The target is human Neuralized-like protein 4 (NEURL4), represented by this sequence: TLEFLENHGKNILLSNGNRTATRVASYNQGIVVINQPLVPQLLVQVRIDFLNRQWTSSLVLGVITCAPERLNFPASACALKRAAWLLRGRGVFHNGLKICEKFGPNLDTCPEGTILGLRLDSSGGLHLHVNGVDQGVAVPDVPQPCHALVDLYGQCEQVTIVNP

The starting design is an 82-residue minibinder: SPEEIVEEVKKLIEEALELAEKGDKTKAVELLQKALDLVNKLGDTELQKAVDDALKAIDNGDPWLAELILDEALELAEEKSE

The two are predicted to dock like this:
């Protein structure tokens, strides 16, 4: 069963059998990681449950290729400078550096109820899904094993893992 | 002491980044300018450049880039001050 790992950002409270993550303070310290690595045929989906529009940016999605159980998470995903591939706004980032200016929809404008998905294809390409619609390959060859990551950053205060 | 200055710079930076993320660019810039003044007293040219670059990023509406720049530079400055 897909769950968020108990190792997470300091401002996260897990609930609903560790399938729901809530950021309970501030705007950061909200990194969570999915307990199973991505494999072809596995679609990891989260629903945006609550947004607080006082902040200008919203959640970050991505993958990390290091073992997540022992990581010390930084305050925000932007500080993951090793083994991370991130989607933020419309950009794609690798280890803190923007590698694509425009991919898919702007995550900062996704409303409550949006379902965001990540999966690997058979070639190691990372796909973003939005409300069930495949947005294409964001990153062409992600090393395996990797784990899906969500940073409940800024506007995003709660997400829930949902089945496809 | 250099350590006390770095700690005050860190507090100003953290506050500025929060304000920038709330959309209050003007106050964020004010706090980073205060941080820059303190950094100039340290003589840490790498941290000085990082604060300057972060100010530009905030002016361009990119507090994420500002946070990225400052996180690395501040860690190095804290190590140097110990």
């Amino acid at each position: 069963t897909l769950e968020f790992l108990e190792n997470h950002g300091k401002n996260i409270l897990l609930s609903n059998g560790n399938r729901t993550a809530t950021r309970v303070a501030s705007y950061n310290q909200g990194i969570v990681v999915i307990n199973q690595p991505l494999v072809p045929q596995l679609l990891v989906q989260v629903r945006i449950d609550f947004l607080n529009r006082q902040w200008t940016s919203s959640l970050v999605l991505g993958v990390i290729t290091c073992a997540p159980e022992r990581l010390n998470f930084p305050a925000s995903a932007c500080a993951l400078k090793r083994a991370a591939w991130l989607l933020r706004g419309r950009g794609v980032f690798h280890n803190g550096l923007k590698i694509c200016e425009k991919f898919g929809p702007n995550l900062d404008t996704c409303p409550e109820g949006t379902i965001l998905g990540l999966r690997l294809d058979s070639s190691g390409g990372l796909h973003l899904h939005v409300n069930g619609v495949d947005q294409g390959v964001a990153v062409p060859d992600v090393p395996q094993p990797c784990h899906a990551l969500v940073d409940l950053y800024g506007q995003c205060e709660q997400v829930t893992i949902v089945n496809p | 002491s250099p350590e006390e200055i770095v700690e005050e710079v860190k507090k100003l930076i953290e506050e500025a980044l929060e304000l920038a993320e709330k959309g209050d660019k003007t106050k964020a810039v004010e706090l980073l300018q205060k941080a820059l003044d303190l950094v100039n007293k340290l003589g840490d040219t790498e941290l000085q450049k990082a604060v300057d670059d972060a100010l530009k990023a905030i002016d361009n509406g990119d507090p994420w880039l500002a946070e990225l720049i400052l996180d690395e530079a501040l860690e190095l400055a804290e190590e140097k001050s110990e």

The site has two parts. The binder's first helix lies against target loops carrying Y27, W55, T56, S57 and Y153. Its fourth helix sets W64 and L68 on a largely nonpolar patch around target C78 and F93, while binder D62 and D71 form salt bridges with target R88 and K81. All structures and binding outcomes here come from computation, not experiment. Each candidate modifies the working design, the best one so far.

## Candidate 1: K22M

Q: What happens when K22M removes a charge from the binder's first helix?

A: The ranking hardly moves. Methionine rests against target W55 just as lysine does, so lysine's hydrocarbon stem may already supply what that ring needs. The starting sequence remains the working design.

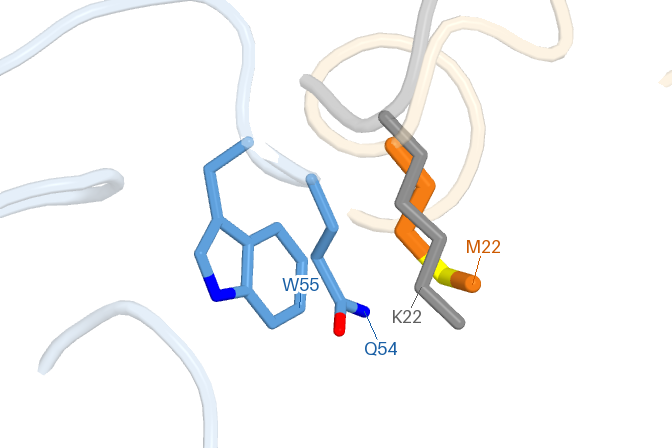
K22M is shown near target Q54 and W55, with the old side chain gray, the new one orange and target residues blue. Here and below, any dashes link polar atoms that lie close in one sampled model; the text goes by what most predictions agree on, which may be fewer bonds.

## Candidate 2: L17I and E21S

Q: How does the first helix take L17I together with E21S?

A: This candidate is more likely to bind, by the model. I17 settles against target Y27, which leucine only grazes. S21 gives up glutamate's side-chain hydrogen bonds to target T56, S57 and Y153, but keeps the backbone bond to T56 and the contacts with Y27 and W55. Binder A20 and P63 also begin to engage T56.

Perhaps those hydrogen bonds do not repay the cost of holding a charge among aromatic rings, though either substitution could be responsible. Both enter the working design.

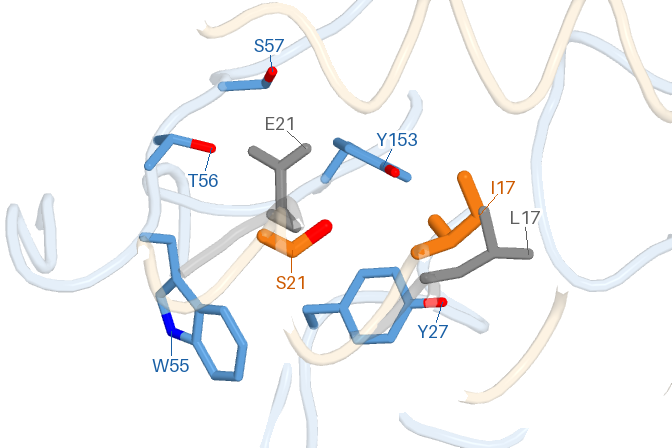
E21S and L17I appear with target Y27, W55, T56, S57 and Y153.

## Candidate 3: I17L, S21E and D62S

Q: What if I17L and S21E restore the original residues, while D62S alters a binder loop?

A: It ranks lower and is set aside. L17 again only brushes target Y27, E21 returns its charge to the aromatic cluster, and S62 loses the salt bridge to target R88. Binder A20 and P63 also let go of T56. The cost of D62S cannot be separated from that of the reversals.

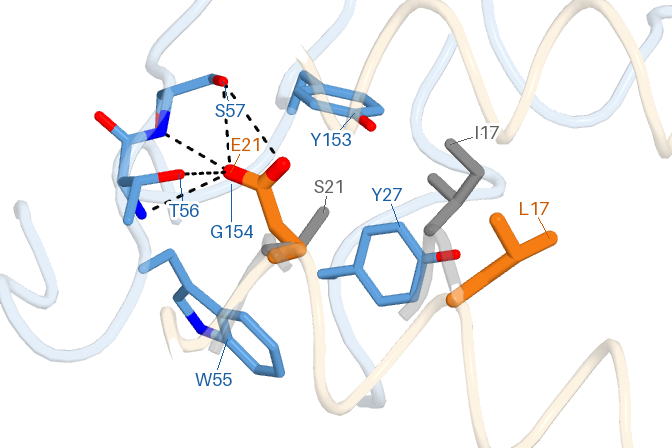
S21E and I17L are drawn near target Y27, W55, T56 and Y153.

## Candidate 4: P63S and D71W

Q: How does the binder fare with P63S in that loop and D71W in the fourth helix?

A: By the model, it is far less likely to bind, so neither is kept. In the working design, P63 touches target T56, and D71 touches A79 and pairs with K81. The candidate cannot be placed reliably, leaving its contacts unknown. Losing proline's rigidity, the salt bridge or both could explain the drop.

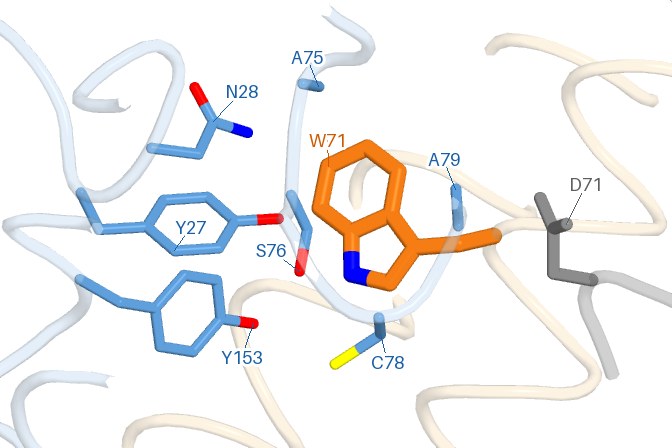
D71W is shown with target residues including S76, C78 and A79.

## Candidate 5: L47F

Q: What does L47F do in the binder's third helix?

A: It ranks about the same. Neither side chain makes lasting contact with the target, and the working design keeps leucine.

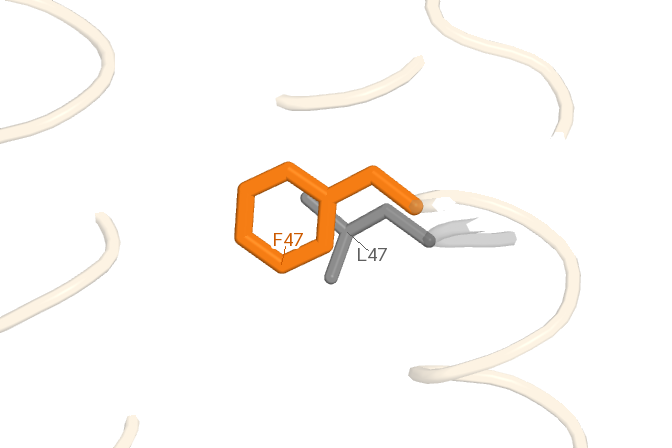
L47F appears with no target residue close enough to draw.

## Candidate 6: V9L and S21M

Q: What follows from V9L and S21M, both in the first helix?

A: The candidate ranks far higher and becomes the working design. M21 keeps serine's backbone hydrogen bond and extends its packing from target Y27 and W55 to T56, S57 and Y153. A long, flexible, uncharged side chain plausibly fills this aromatic niche without glutamate's burial cost. Binder position 9 stays off the interface, so M21 is the likelier cause, although this pair does not isolate it.

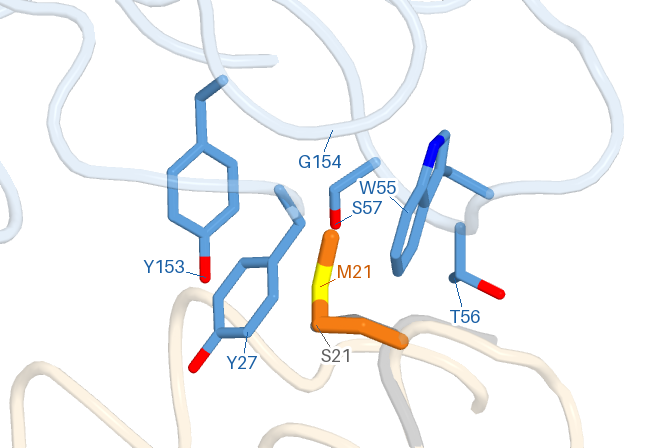
S21M is drawn among target Y27, W55, T56, S57 and Y153.

## Candidate 7: E18W and L65M

Q: How about E18W in the first helix with L65M in the fourth?

A: Binding is about as likely as before, by the model, and neither is adopted. W18 lies against target Y27, as glutamate does. M65 makes fuller contact with target F93, while binder M21 loses touch with S57.

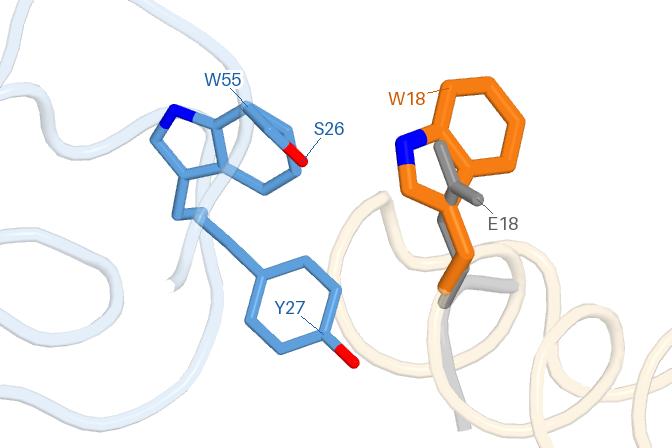
E18W appears beside target S26, Y27 and W55.

## Candidate 8: L9V, L47F and E72L

Q: Where do L9V, L47F and the fourth-helix substitution E72L leave the binder?

A: They leave it at roughly the same rank, and the working design stands. L72 exchanges a salt bridge with target K81 for packing against K81 and G96, possibly an even trade. Binder positions 9 and 47 remain off the interface. That valine can return at 9 supports M21 as the source of the earlier gain.

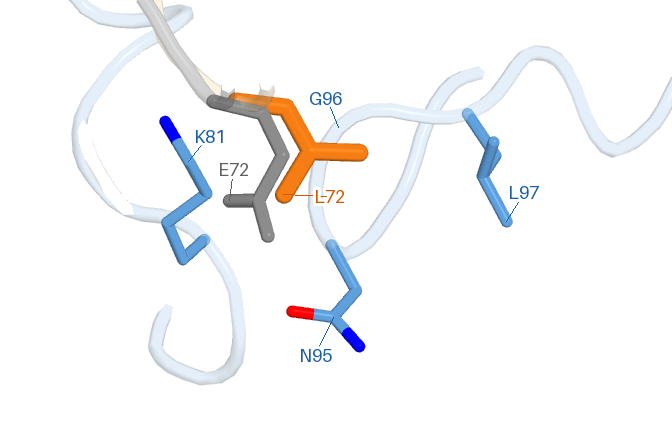
E72L is shown with target K81, N95, G96 and L97.

## Candidate 9: L47F and L76F

Q: What do two phenylalanines, L47F and L76F, do in the third and fourth helices?

A: The rank is essentially unchanged, and neither is kept. Neither position engages the target steadily, before or after. Some contacts elsewhere lapse, including the salt bridge from binder E72 to target K81, at no evident cost.

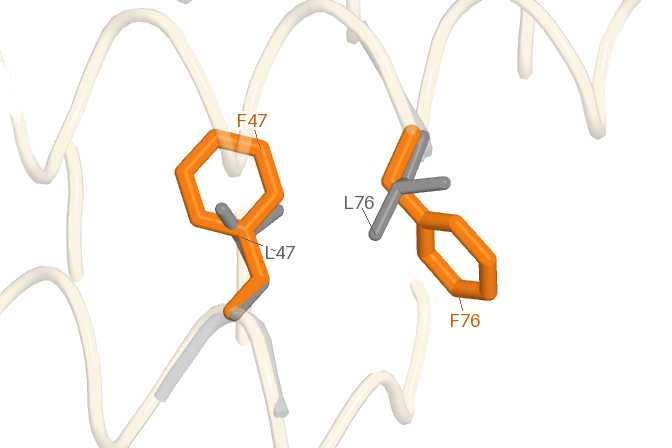
L47F and L76F are shown with no target residue in drawing range.

## Candidate 10: L9V, L47F and L65Y

Q: What if L9V and L47F accompany L65Y in the fourth helix?

A: This ranks about level with the working design, which stays. Binder L65 only skims target R88 and F93, whereas tyrosine leans on F93 and K98. The other two positions stay clear of the target. As with methionine at 65, extra contact brings no predicted gain.

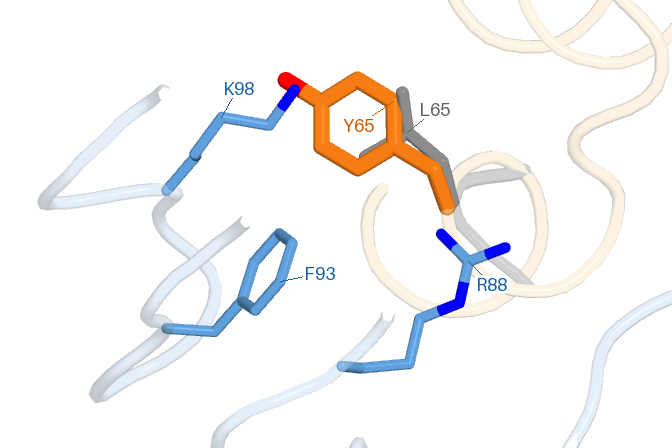
L65Y appears with target R88, F93 and K98.

## Candidate 11: L9V and K25L

Q: How does L9V combine with K25L in the binder's second helix?

A: The pair ranks far lower and is dropped. Neither position holds onto the target in the working design, and the candidate has no dependable placement, so contacts do not explain the result. Since L9V is tolerated in other combinations, suspicion falls on K25L, perhaps through an effect on the binder's fold.

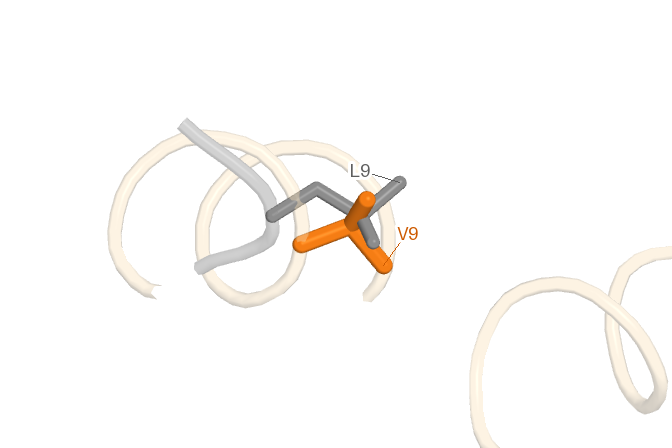
L9V is shown with the old binder laid onto the new pose and no target residue near enough to draw.

## Candidate 12: E18Y, L47F and E72W

Q: What comes of three aromatic substitutions, E18Y, L47F and E72W?

A: The model finds this candidate more likely to bind, and all three join the working design. Y18 contacts target W55 as well as Y27. W72 trades the K81 salt bridge for packing against target K81 and G96, plus a hydrogen bond to the G96 backbone. Binder A20 loses its bond to T56, and M21 its contact with S57.

The earlier W18 lacks the W55 contact and L72 lacks the hydrogen bond, so either feature may matter. F47, off the interface and neutral alone, probably adds little.

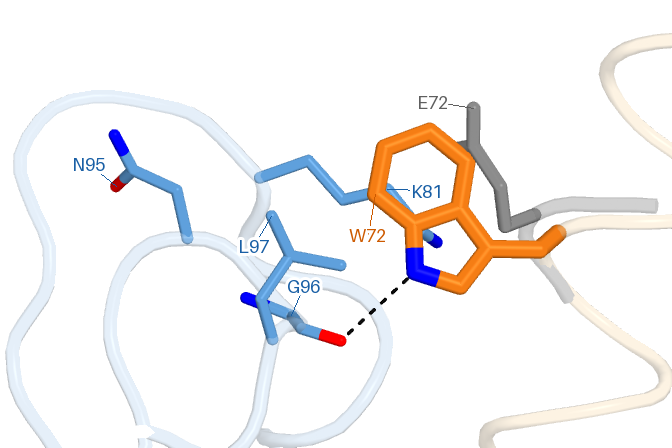
E72W is drawn beside target K81, N95, G96 and L97.

## Candidate 13: K22M

Q: How does K22M behave with Y18 and M21 now beside it in the first helix?

A: Again the rank barely shifts, and lysine stays. Both side chains lie against target W55, suggesting that the charge matters little here.

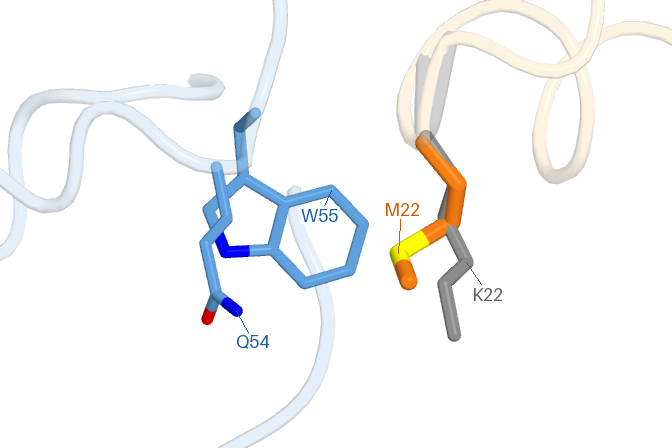
K22M appears next to target Q54 and W55.

## Candidate 14: E67F

Q: What is the effect of E67F in the fourth helix?

A: It is about equally likely to bind, by the model, and is not adopted. Phenylalanine keeps the contact with target C78 but cannot make glutamate's hydrogen bonds to S76 and Y153. Those bonds may be worth little, or the ring's packing may offset their loss.

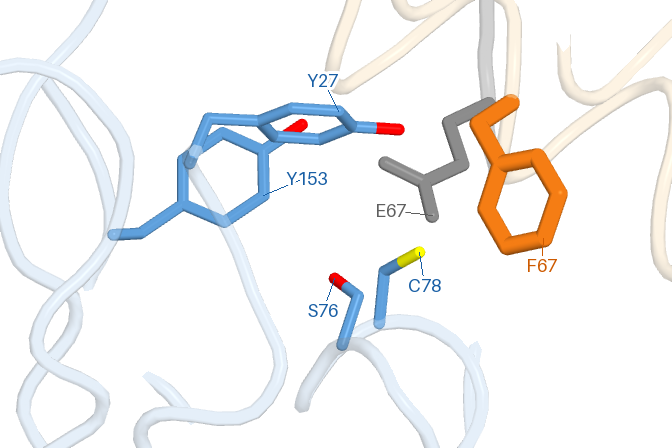
E67F is shown with target Y27, S76, C78 and Y153.

## What the predictions favor

The best design is candidate 12, which ranks far higher than the start and carries V9L, L17I, E18Y, E21M, L47F and E72W: SPEEIVEELKKLIEEAIYLAMKGDKTKAVELLQKALDLVNKLGDTEFQKAVDDALKAIDNGDPWLAELILDWALELAEEKSE

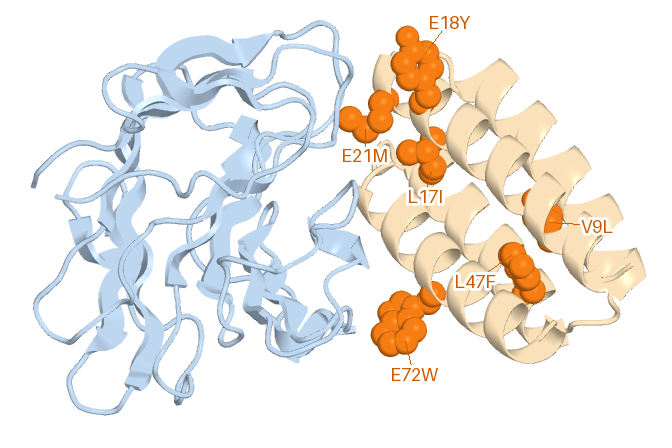
The whole final complex shows the target in pale blue, the binder in pale orange and side chains that differ from the start as orange spheres.

At the target's aromatic loops, the predictions favor a long, uncharged side chain at binder position 21, with methionine touching Y27, W55 and Y153 while its backbone bonds to T56. Around it sit branched I17, aromatic Y18 and either lysine or methionine at 22.

On the second patch, binder W64 and L68, never varied, supply nonpolar bulk against target C78 and F93. The favored design adds W72, which both packs and hydrogen-bonds at target G96, and retains P63 and the acidic D62 and D71 opposite target R88 and K81.

The predictions argue against glutamate at 21 and against replacing binder D62, P63, D71 or K25, though each warning comes from combined substitutions. Extra bulk at 47, 65, 67 or 76 shows no clear predicted benefit.